Designing a minibinder against the copper chaperone PCu(A)C

The target is the copper chaperone PCu(A)C from Rhodobacterales.

Target sequence: MSFTYKMLATVTAVTLATAAWAQDSITVEDAYARSSGKSAKAGAAFMMIQNLGETDDRLIAAESDVAARVELHTHQVDDNGVAKMLHVEEGFVIPAGETHMLKRGGDHVMFMGISAPFEQGATVPVTLVFEKAGEIVVDIPVDLERKGDHGSHNH

Starting binder sequence: MKKYFGHEFLPNKKLKMVLIFKDDNGKVLKEFEFYIHESKEPSEEEIKIFKEALMFTVNEVLQ

Here is the predicted structure of the unmutated complex.
């Protein structure tokens, strides 16, 4: 006669669920994507990236199957008024405790060779690769009605 | 107003693309440069893709 109660192993799994949130410290907020026209072959994504951690991180790459090439780009205007659009190979620093903006007229994710125009209400899956936080997958909504920086309201 | 495109594959593995807007007298009104990393000289099809990326950026990202 034996009392074989096999019930004891359920306690340890709870602590592992918090590691991704606490260790990563990176949140992506208010993301949106757009392309233009019915024959668009290019698009962009914009977002806020918040670093809640105590050390700087860096967005070093973005990846997505929706485009032939996905890059981190920025824009500069030189002393002659020439607008220069640049692949930022070193990525974007996300300073500790700060929010870094990817916005129109600034840093952004660029999609080149998209297979179809982005349509209002669809989502674009993007993998953001951080130097310290690793990979974060974001399903970015398409918003063709967004006209300004983050926080704008439609009227 | 007239629009001019050009491109040049540079020795440092970058494609430089240029878009220039001129008035009727040939005065440059606006100039845009787009730099794309390429391991080899792009095909004509790739140039079309990058030209569309430049136009998108001018019209939708910088506006």
């Amino acid at each position: 006669m034996s009392f074989t109660y096999k019930m004891l192993a359920t306690v340890t799994a709870v602590t592992l669920a918090t590691a991704a949130w606490a260790q990563d410290s990176i949140t992506v907020e208010d993301a949106y994507a757009r392309s233009s026209g019915k024959s668009a072959k290019a698009g962009a994504a914009f977002m806020m990236i918040q670093n809640l951690g105590e050390t700087d991180d860096r967005l070093i790459a973005a990846e997505s199957d929706v485009a032939a090439r996905v890059e981190l780009h920025t824009h500069q205007v030189d002393d002659n008024g020439v607008a220069k659009m640049l692949h930022v190979e070193e990525g974007f620093v996300i300073p500790a405790g700060e929010t870094h903006m990817l916005k129109r007229g600034g840093d952004h994710v660029m999609f080149m060779g998209i297979s179809a125009p982005f349509e209002q209400g669809a989502t674009v899956p993007v993998t953001l690769v951080f130097e310290k936080a690793g990979e974060i997958v974001v399903d970015i909504p398409v918003d063709l009605e967004r006209k300004g920086d983050h926080g704008s309201h439609n009227h | 107003m007239k629009k001019y495109f050009g491109h040049e594959f540079l020795p440092n593995k970058k494609l430089k693309m240029v878009l220039i807007f001129k008035d009727d007298n040939g005065k440059v009104l606006k100039e845009f440069e787009f730099y794309i990393h390429e391991s080899k000289e792009p095909s004509e099809e790739e140039i079309k893709i990058f030209k569309e990326a430049l136009m998108f950026t001018v019209n939708e990202v910088l506006q």

All structures and binding effects here are computed rather than measured, and they may be mistaken.

Step 1 is E31F, in the binder's third strand. Glu31 rests against the target's Val82 and makes a backbone hydrogen bond with target Ala83. On a quick pass, the prediction for E31F seems binding-neutral. Phe31 keeps both contacts, and although a few new ones appear farther along the strand, they bring no clear benefit. This position probably contributes mostly through its backbone. The starting design remains the parent, the best design so far, on which the next substitution is made.

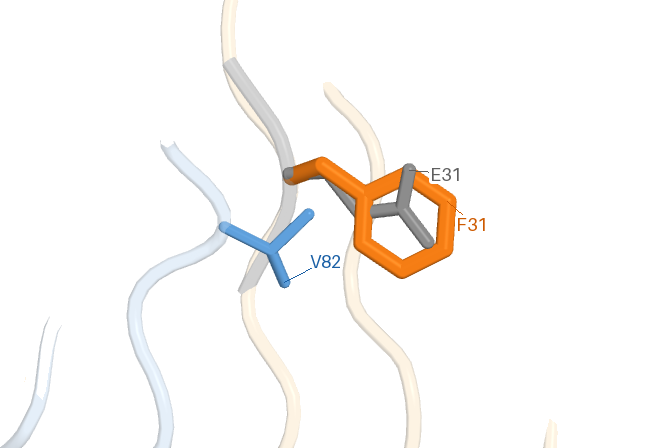
E31F beside target Val82, with the old side chain in gray, the new one in orange and the target in blue. Throughout, dashed lines are the polar contacts of just the one model drawn; the description keeps to bonds found in a majority of the models.

Step 2 combines L54F and V61Q in the binder's helix. Leu54 touches target Met85, while Val61 lies against target Phe46 and His108 and bonds through its backbone to target Gly105. For the binder carrying both, the predicted association is favored over the parent. Phe54 stays on target Met85, and Gln61 changes partners, hydrogen bonding to target His75. Binder Tyr35 also gains a backbone bond to target His87, and binder Glu60 a salt bridge to target Arg104. These polar links may explain the gain, but neither substitution can be credited alone. Both are carried forward.

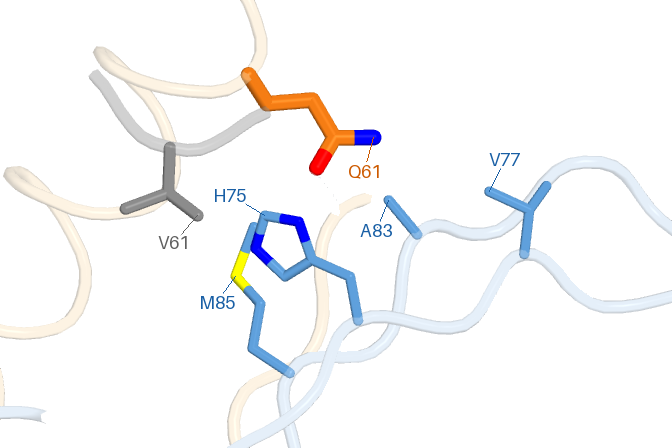
V61Q near target His75, Val77, Ala83 and Met85, with the old binder laid onto the new pose.

Step 3, F50Y, adds a hydroxyl to a ring on the binder's helix that contacts target Arg69 and Met112. F50Y leaves the modelled hold on the target as it was. Tyr50 still meets the methionine and now hydrogen bonds to the arginine. A new hydrogen bond often just replaces bonds to water, which may be the case here. The parent keeps Phe50.

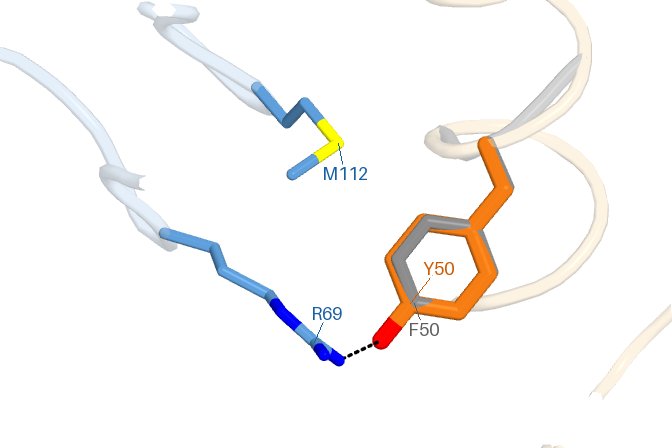
F50Y with target Arg69 and Met112.

Step 4 pairs E33A with F56R. On the binder's strand, Glu33 touches target Val82, forms a salt bridge with target Lys84, and pairs its backbone with target Ala83 and Met85. On the helix, Phe56 covers the target's Ser35, Ser36, Ala42, Gly43, Ala44 and Met110. This variant is expected to lose a great deal of affinity, and it cannot be placed reliably on the target. Alanine cannot make the salt bridge, and arginine brings a charge to an uncharged patch that seems suited to a flat ring. Either could be responsible, and both are dropped.

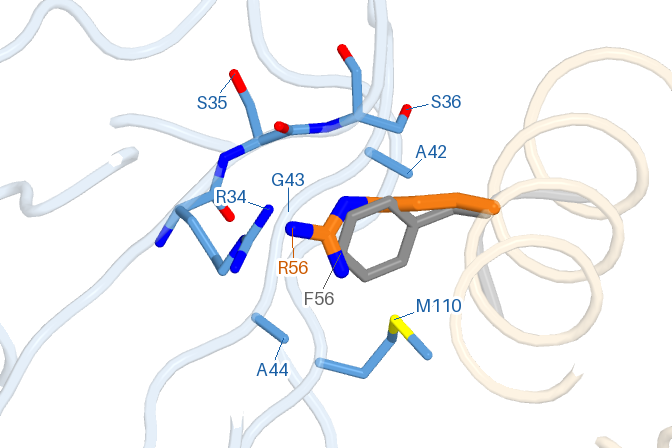
F56R among target Arg34, Ser35, Ser36, Ala42, Gly43, Ala44 and Met110.

Step 5 makes F34V and E52Q. The binder's strand residue Phe34 sits on target His73 and Met85, and its helix residue Glu52 leans on target Lys41. At first look, the pair seems to hurt predicted binding severely, and no trustworthy bound arrangement emerges. Valine may be too short to fill the space of the ring, while glutamine removes a negative charge near the lysine. Their effects cannot be separated, and the parent stands.

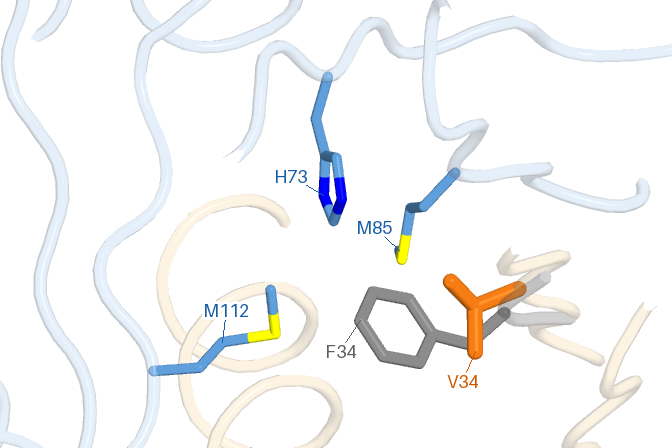
F34V with target His73, Met85 and Met112.

Step 6, E52D, shortens that same binder glutamate beside target Lys41. With E52D, the computed association is on par with the parent. Asp52 keeps the charge and still reaches the lysine, so the extra length appears dispensable. The substitution is not adopted at this step.

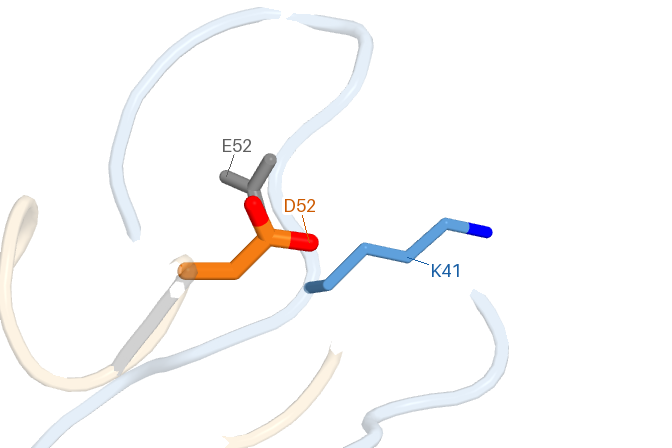
E52D next to target Lys41.

Step 7 is T57W in the binder's helix, where the small threonine touches only target Met85. T57W leaves the predicted hold tighter than the parent's. Trp57 spreads across the target's His75, Ala83, Lys84 and Met85, while binder Phe32 and Phe54 give up their close contact with that methionine. Elsewhere, binder His37 gains a hydrogen bond to target Glu89. The broad indole ring likely buries surface that threonine cannot reach. This variant becomes the parent.

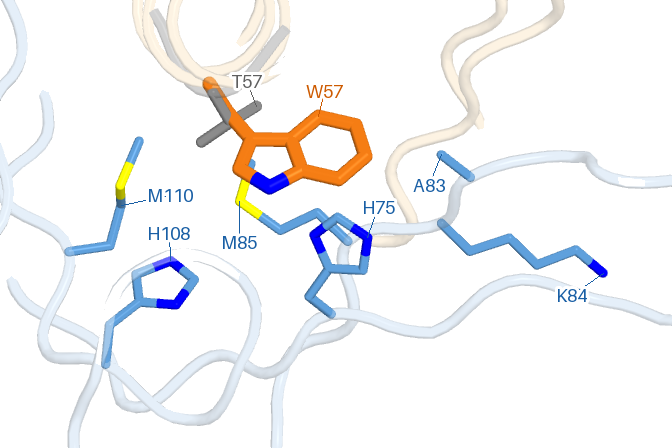
T57W among target His75, Ala83, Lys84, Met85, His108 and Met110.

Step 8 applies W57T and Q61V, restoring the starting residues in place of the binder's tryptophan and of the glutamine bonded to target His75. The variant is predicted to lose affinity. Thr57 again reaches only target Met85, and Val61 touches target His75 and Met85 without a hydrogen bond. The result agrees with step 7, but losing the indole could account for all of it, so the value of Gln61 alone remains open. The parent is unchanged.

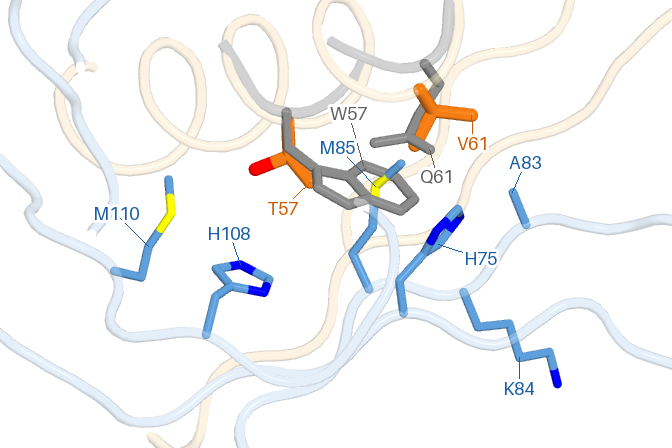
W57T and Q61V with target His75, Ala83, Lys84, Met85, His108 and Met110.

Step 9, E33Y, replaces the binder glutamate that lies on target Val82 and pairs with the charge of target Lys84. A quick reading of the prediction is that E33Y hurts binding. Tyr33 touches both residues and preserves the backbone hydrogen bonds, but the salt bridge is gone, which is the likely cost. Glu33 stays.

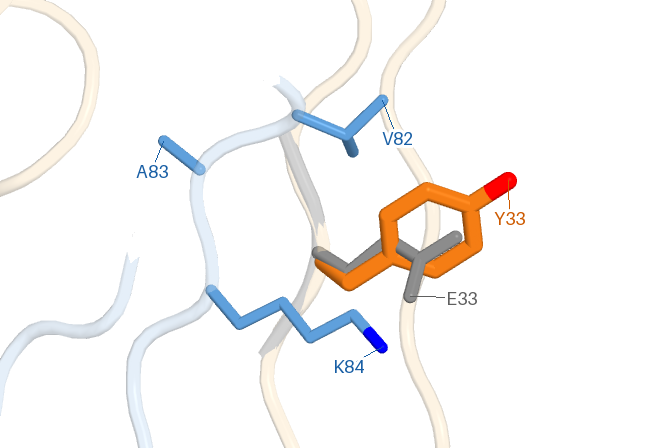
E33Y beside target Val82, Ala83 and Lys84.

Step 10, E33L, puts an aliphatic side chain at the same binder position opposite target Lys84. For the binder carrying E33L, the modelled association is disfavored relative to the parent. Leucine also retains the packing and backbone pairing without the salt bridge. When two differently shaped neutral residues both fall short, the missing charge is a reasonable explanation. Glu33 is again retained.

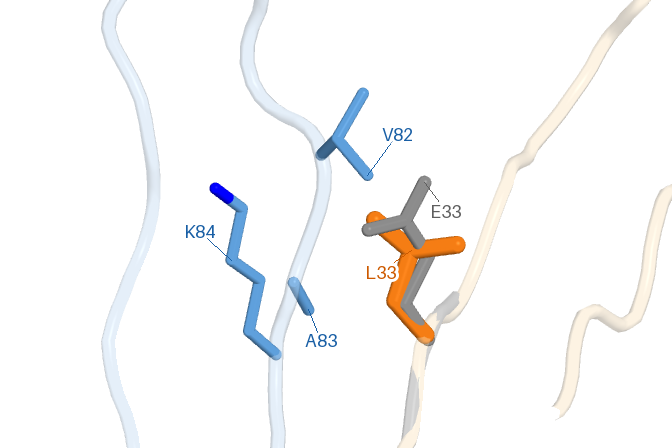
E33L beside target Val82, Ala83 and Lys84.

Step 11, E31S, returns to the binder glutamate that touches target Val82 and bonds to the backbone of target Ala83. E31S leaves the computed hold where it was, and the parent stays. Ser31 makes the same contacts. Compare the binder's two nearby glutamates: Glu33 has a charged partner on the target and Glu31 has none, which probably explains why only Glu31 is easily replaced.

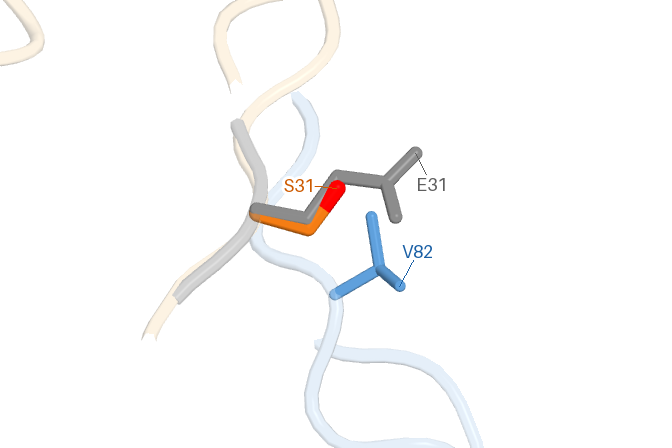
E31S next to target Val82.

Step 12 combines F34S and W57E. Both binder rings contact target Met85, with Phe34 also on target His73 and Trp57 on target His75, Ala83 and Lys84. The variant is expected to lose affinity. Ser34 hydrogen bonds to the backbone of target Met85, Glu57 hydrogen bonds to target His73 and His108, and binder Lys14 gains a salt bridge to target Glu89. These polar links apparently do not repay the lost aromatic packing, and the pair is discarded. A bound arrangement survives without Phe34, however, so losing that ring may not be the whole explanation for step 5.

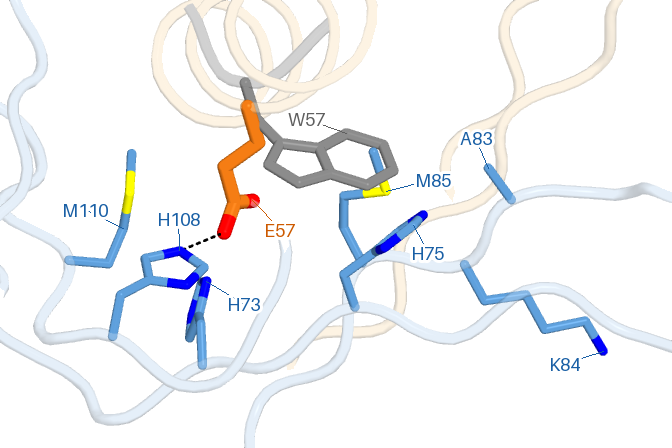
W57E among target His73, His75, Ala83, Lys84, Met85, His108 and Met110.

Step 13 makes I36L in the binder's strand and F54N in its helix. Ile36 only grazes target Arg69 and Glu71, and Phe54 now just brushes target Met85. On a first pass, the pair seems to hurt predicted binding badly, leaving no dependable model of the complex. Such light contacts do not explain so large a loss. One possibility is that these residues support the binder's own fold, since leucine favors strands less than isoleucine does and asparagine is a poor replacement for a hydrophobic helix residue. Neither is kept.

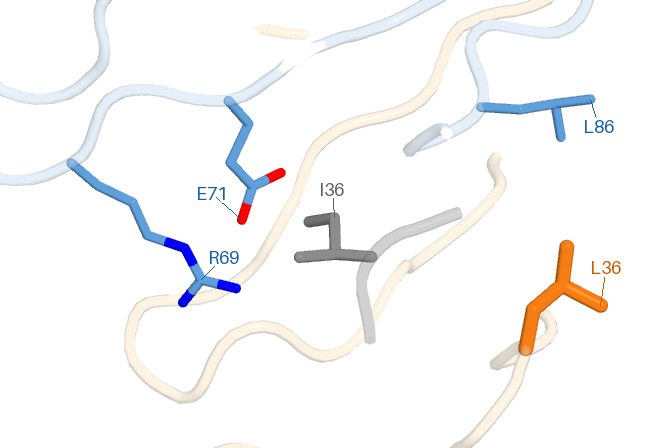
I36L near target Arg69, Glu71 and Leu86, with the variant laid onto the parent's pose.

Step 14 pairs E31I with E60M. Binder Glu31 lies on target Val82, and Glu60, near the end of the binder's helix, forms salt bridges with target Arg34 and Arg104. For this binder, the predicted association matches the parent's. Ile31 keeps the old contacts, while Met60 trades the salt bridges for contact with target Phe46. Nonpolar packing may offset the lost charge pairs, or those pairs may be worth little. The parent remains.

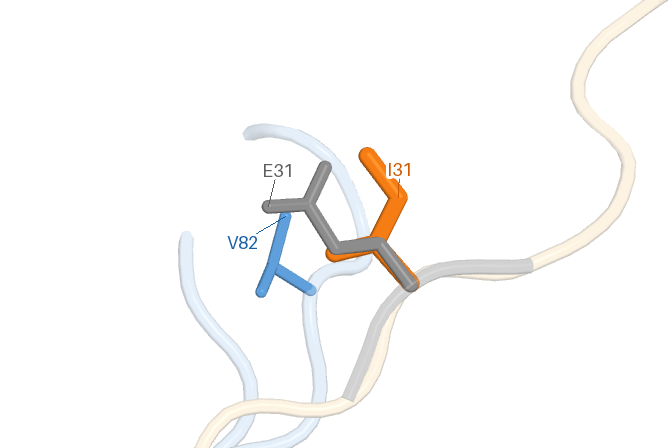
E31I next to target Val82.

Step 15 is H37L, at the end of the binder's third strand. His37 touches and hydrogen bonds to target Glu89, and has a backbone hydrogen bond to target Arg69. H37L leaves the expected hold unchanged. Leu37 loses only the hydrogen bond to the glutamate, suggesting that this bond to a target loop adds little. His37 stays in the parent.

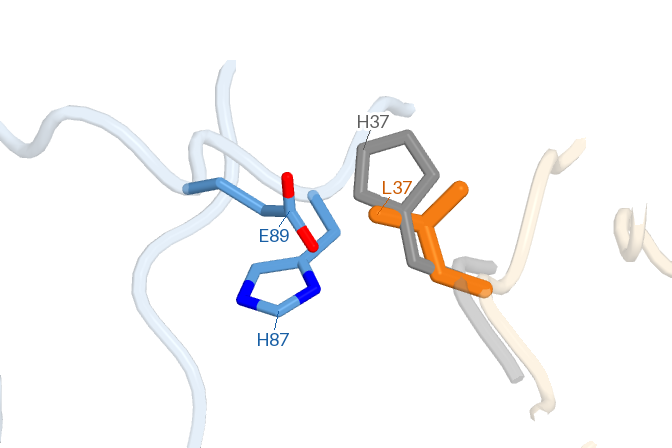
H37L with target His87 and Glu89.

Step 16 makes I49Y and E60F in the binder's helix. Ile49 rests on target Met112 and Gly113, and Glu60 bridges target Arg34 and Arg104. The variant is computed to lose affinity. Tyr49 adds contact with target Ala68, and Phe60 lies against both arginines and target Phe46 without the salt bridges. Step 14 gives up those bridges at no net cost, so a poor fit of one or both bulky rings seems the likelier cause. The pair is set aside.

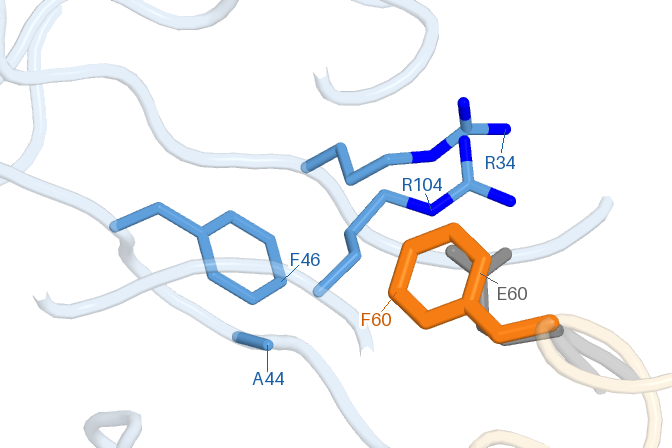
E60F among target Arg34, Ala44, Phe46 and Arg104.

Step 17 combines F50L and E52D in the binder's helix, where Phe50 contacts target Arg69 and Met112, and Glu52 contacts target Lys41. On a quick pass, the pair seems to help predicted binding. Leu50 keeps the methionine but leaves the arginine, Asp52 stays by the lysine, and binder Ile36 now settles against target Glu71, His87 and Met112. The smaller leucine may let the strand sit closer. E52D alone is neutral in step 6, which points toward F50L, although that comparison uses an earlier parent. Both are carried forward.

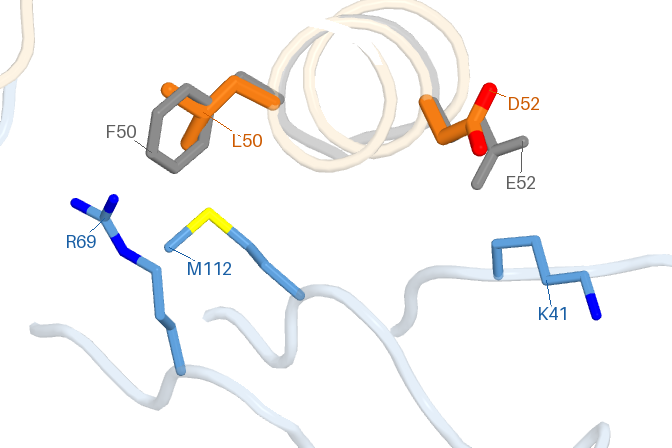
F50L and E52D with target Lys41, Arg69 and Met112.

The best design overall carries F50L, E52D, L54F, T57W and V61Q. It is predicted to bind far better than the starting design, and its interface is modelled with confidence.

Final binder sequence: MKKYFGHEFLPNKKLKMVLIFKDDNGKVLKEFEFYIHESKEPSEEEIKILKDAFMFWVNEQLQ

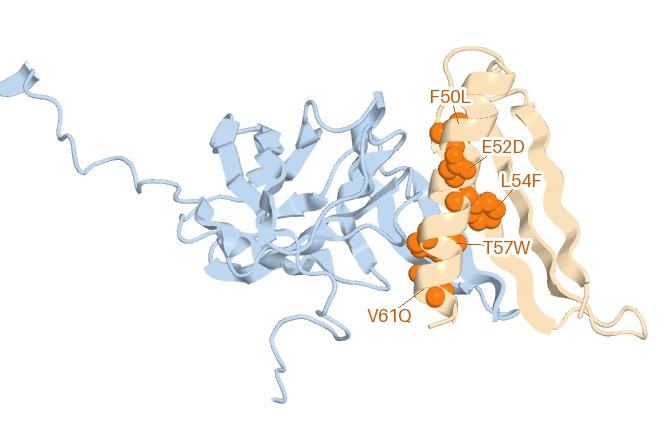
The whole final complex, with the target in pale blue, the binder in pale orange and the side chains that differ from the start as orange spheres.

For this target, the predictions favor a binder strand that pairs its backbone with target Ala83, Met85 and His87, beside a helix that supplies nonpolar packing. On the binder's strand, they favor a negative charge at position 33, facing target Lys84. On its helix, they favor a large aromatic side chain at 57, over target His75 and Met85. With less certainty, because the evidence comes from paired substitutions, they favor aromatic rings at binder positions 34 and 56, a hydrophobic residue at 54, aliphatic residues at 36, 49 and 50 around target Met112, and a glutamine at 61 that can bond to target His75.

Binder position 31 accepts very different side chains, and 37, 52 and 60 each tolerate at least one alternative. The predictions argue against removing the charge at 33, against making the binder's aromatic positions 34, 54, 56 and 57 small or polar, and against placing bulky rings at 49 and 60 together. Extra hydrogen bonds do not by themselves improve predicted binding, especially when they come at the expense of packing around target Met85.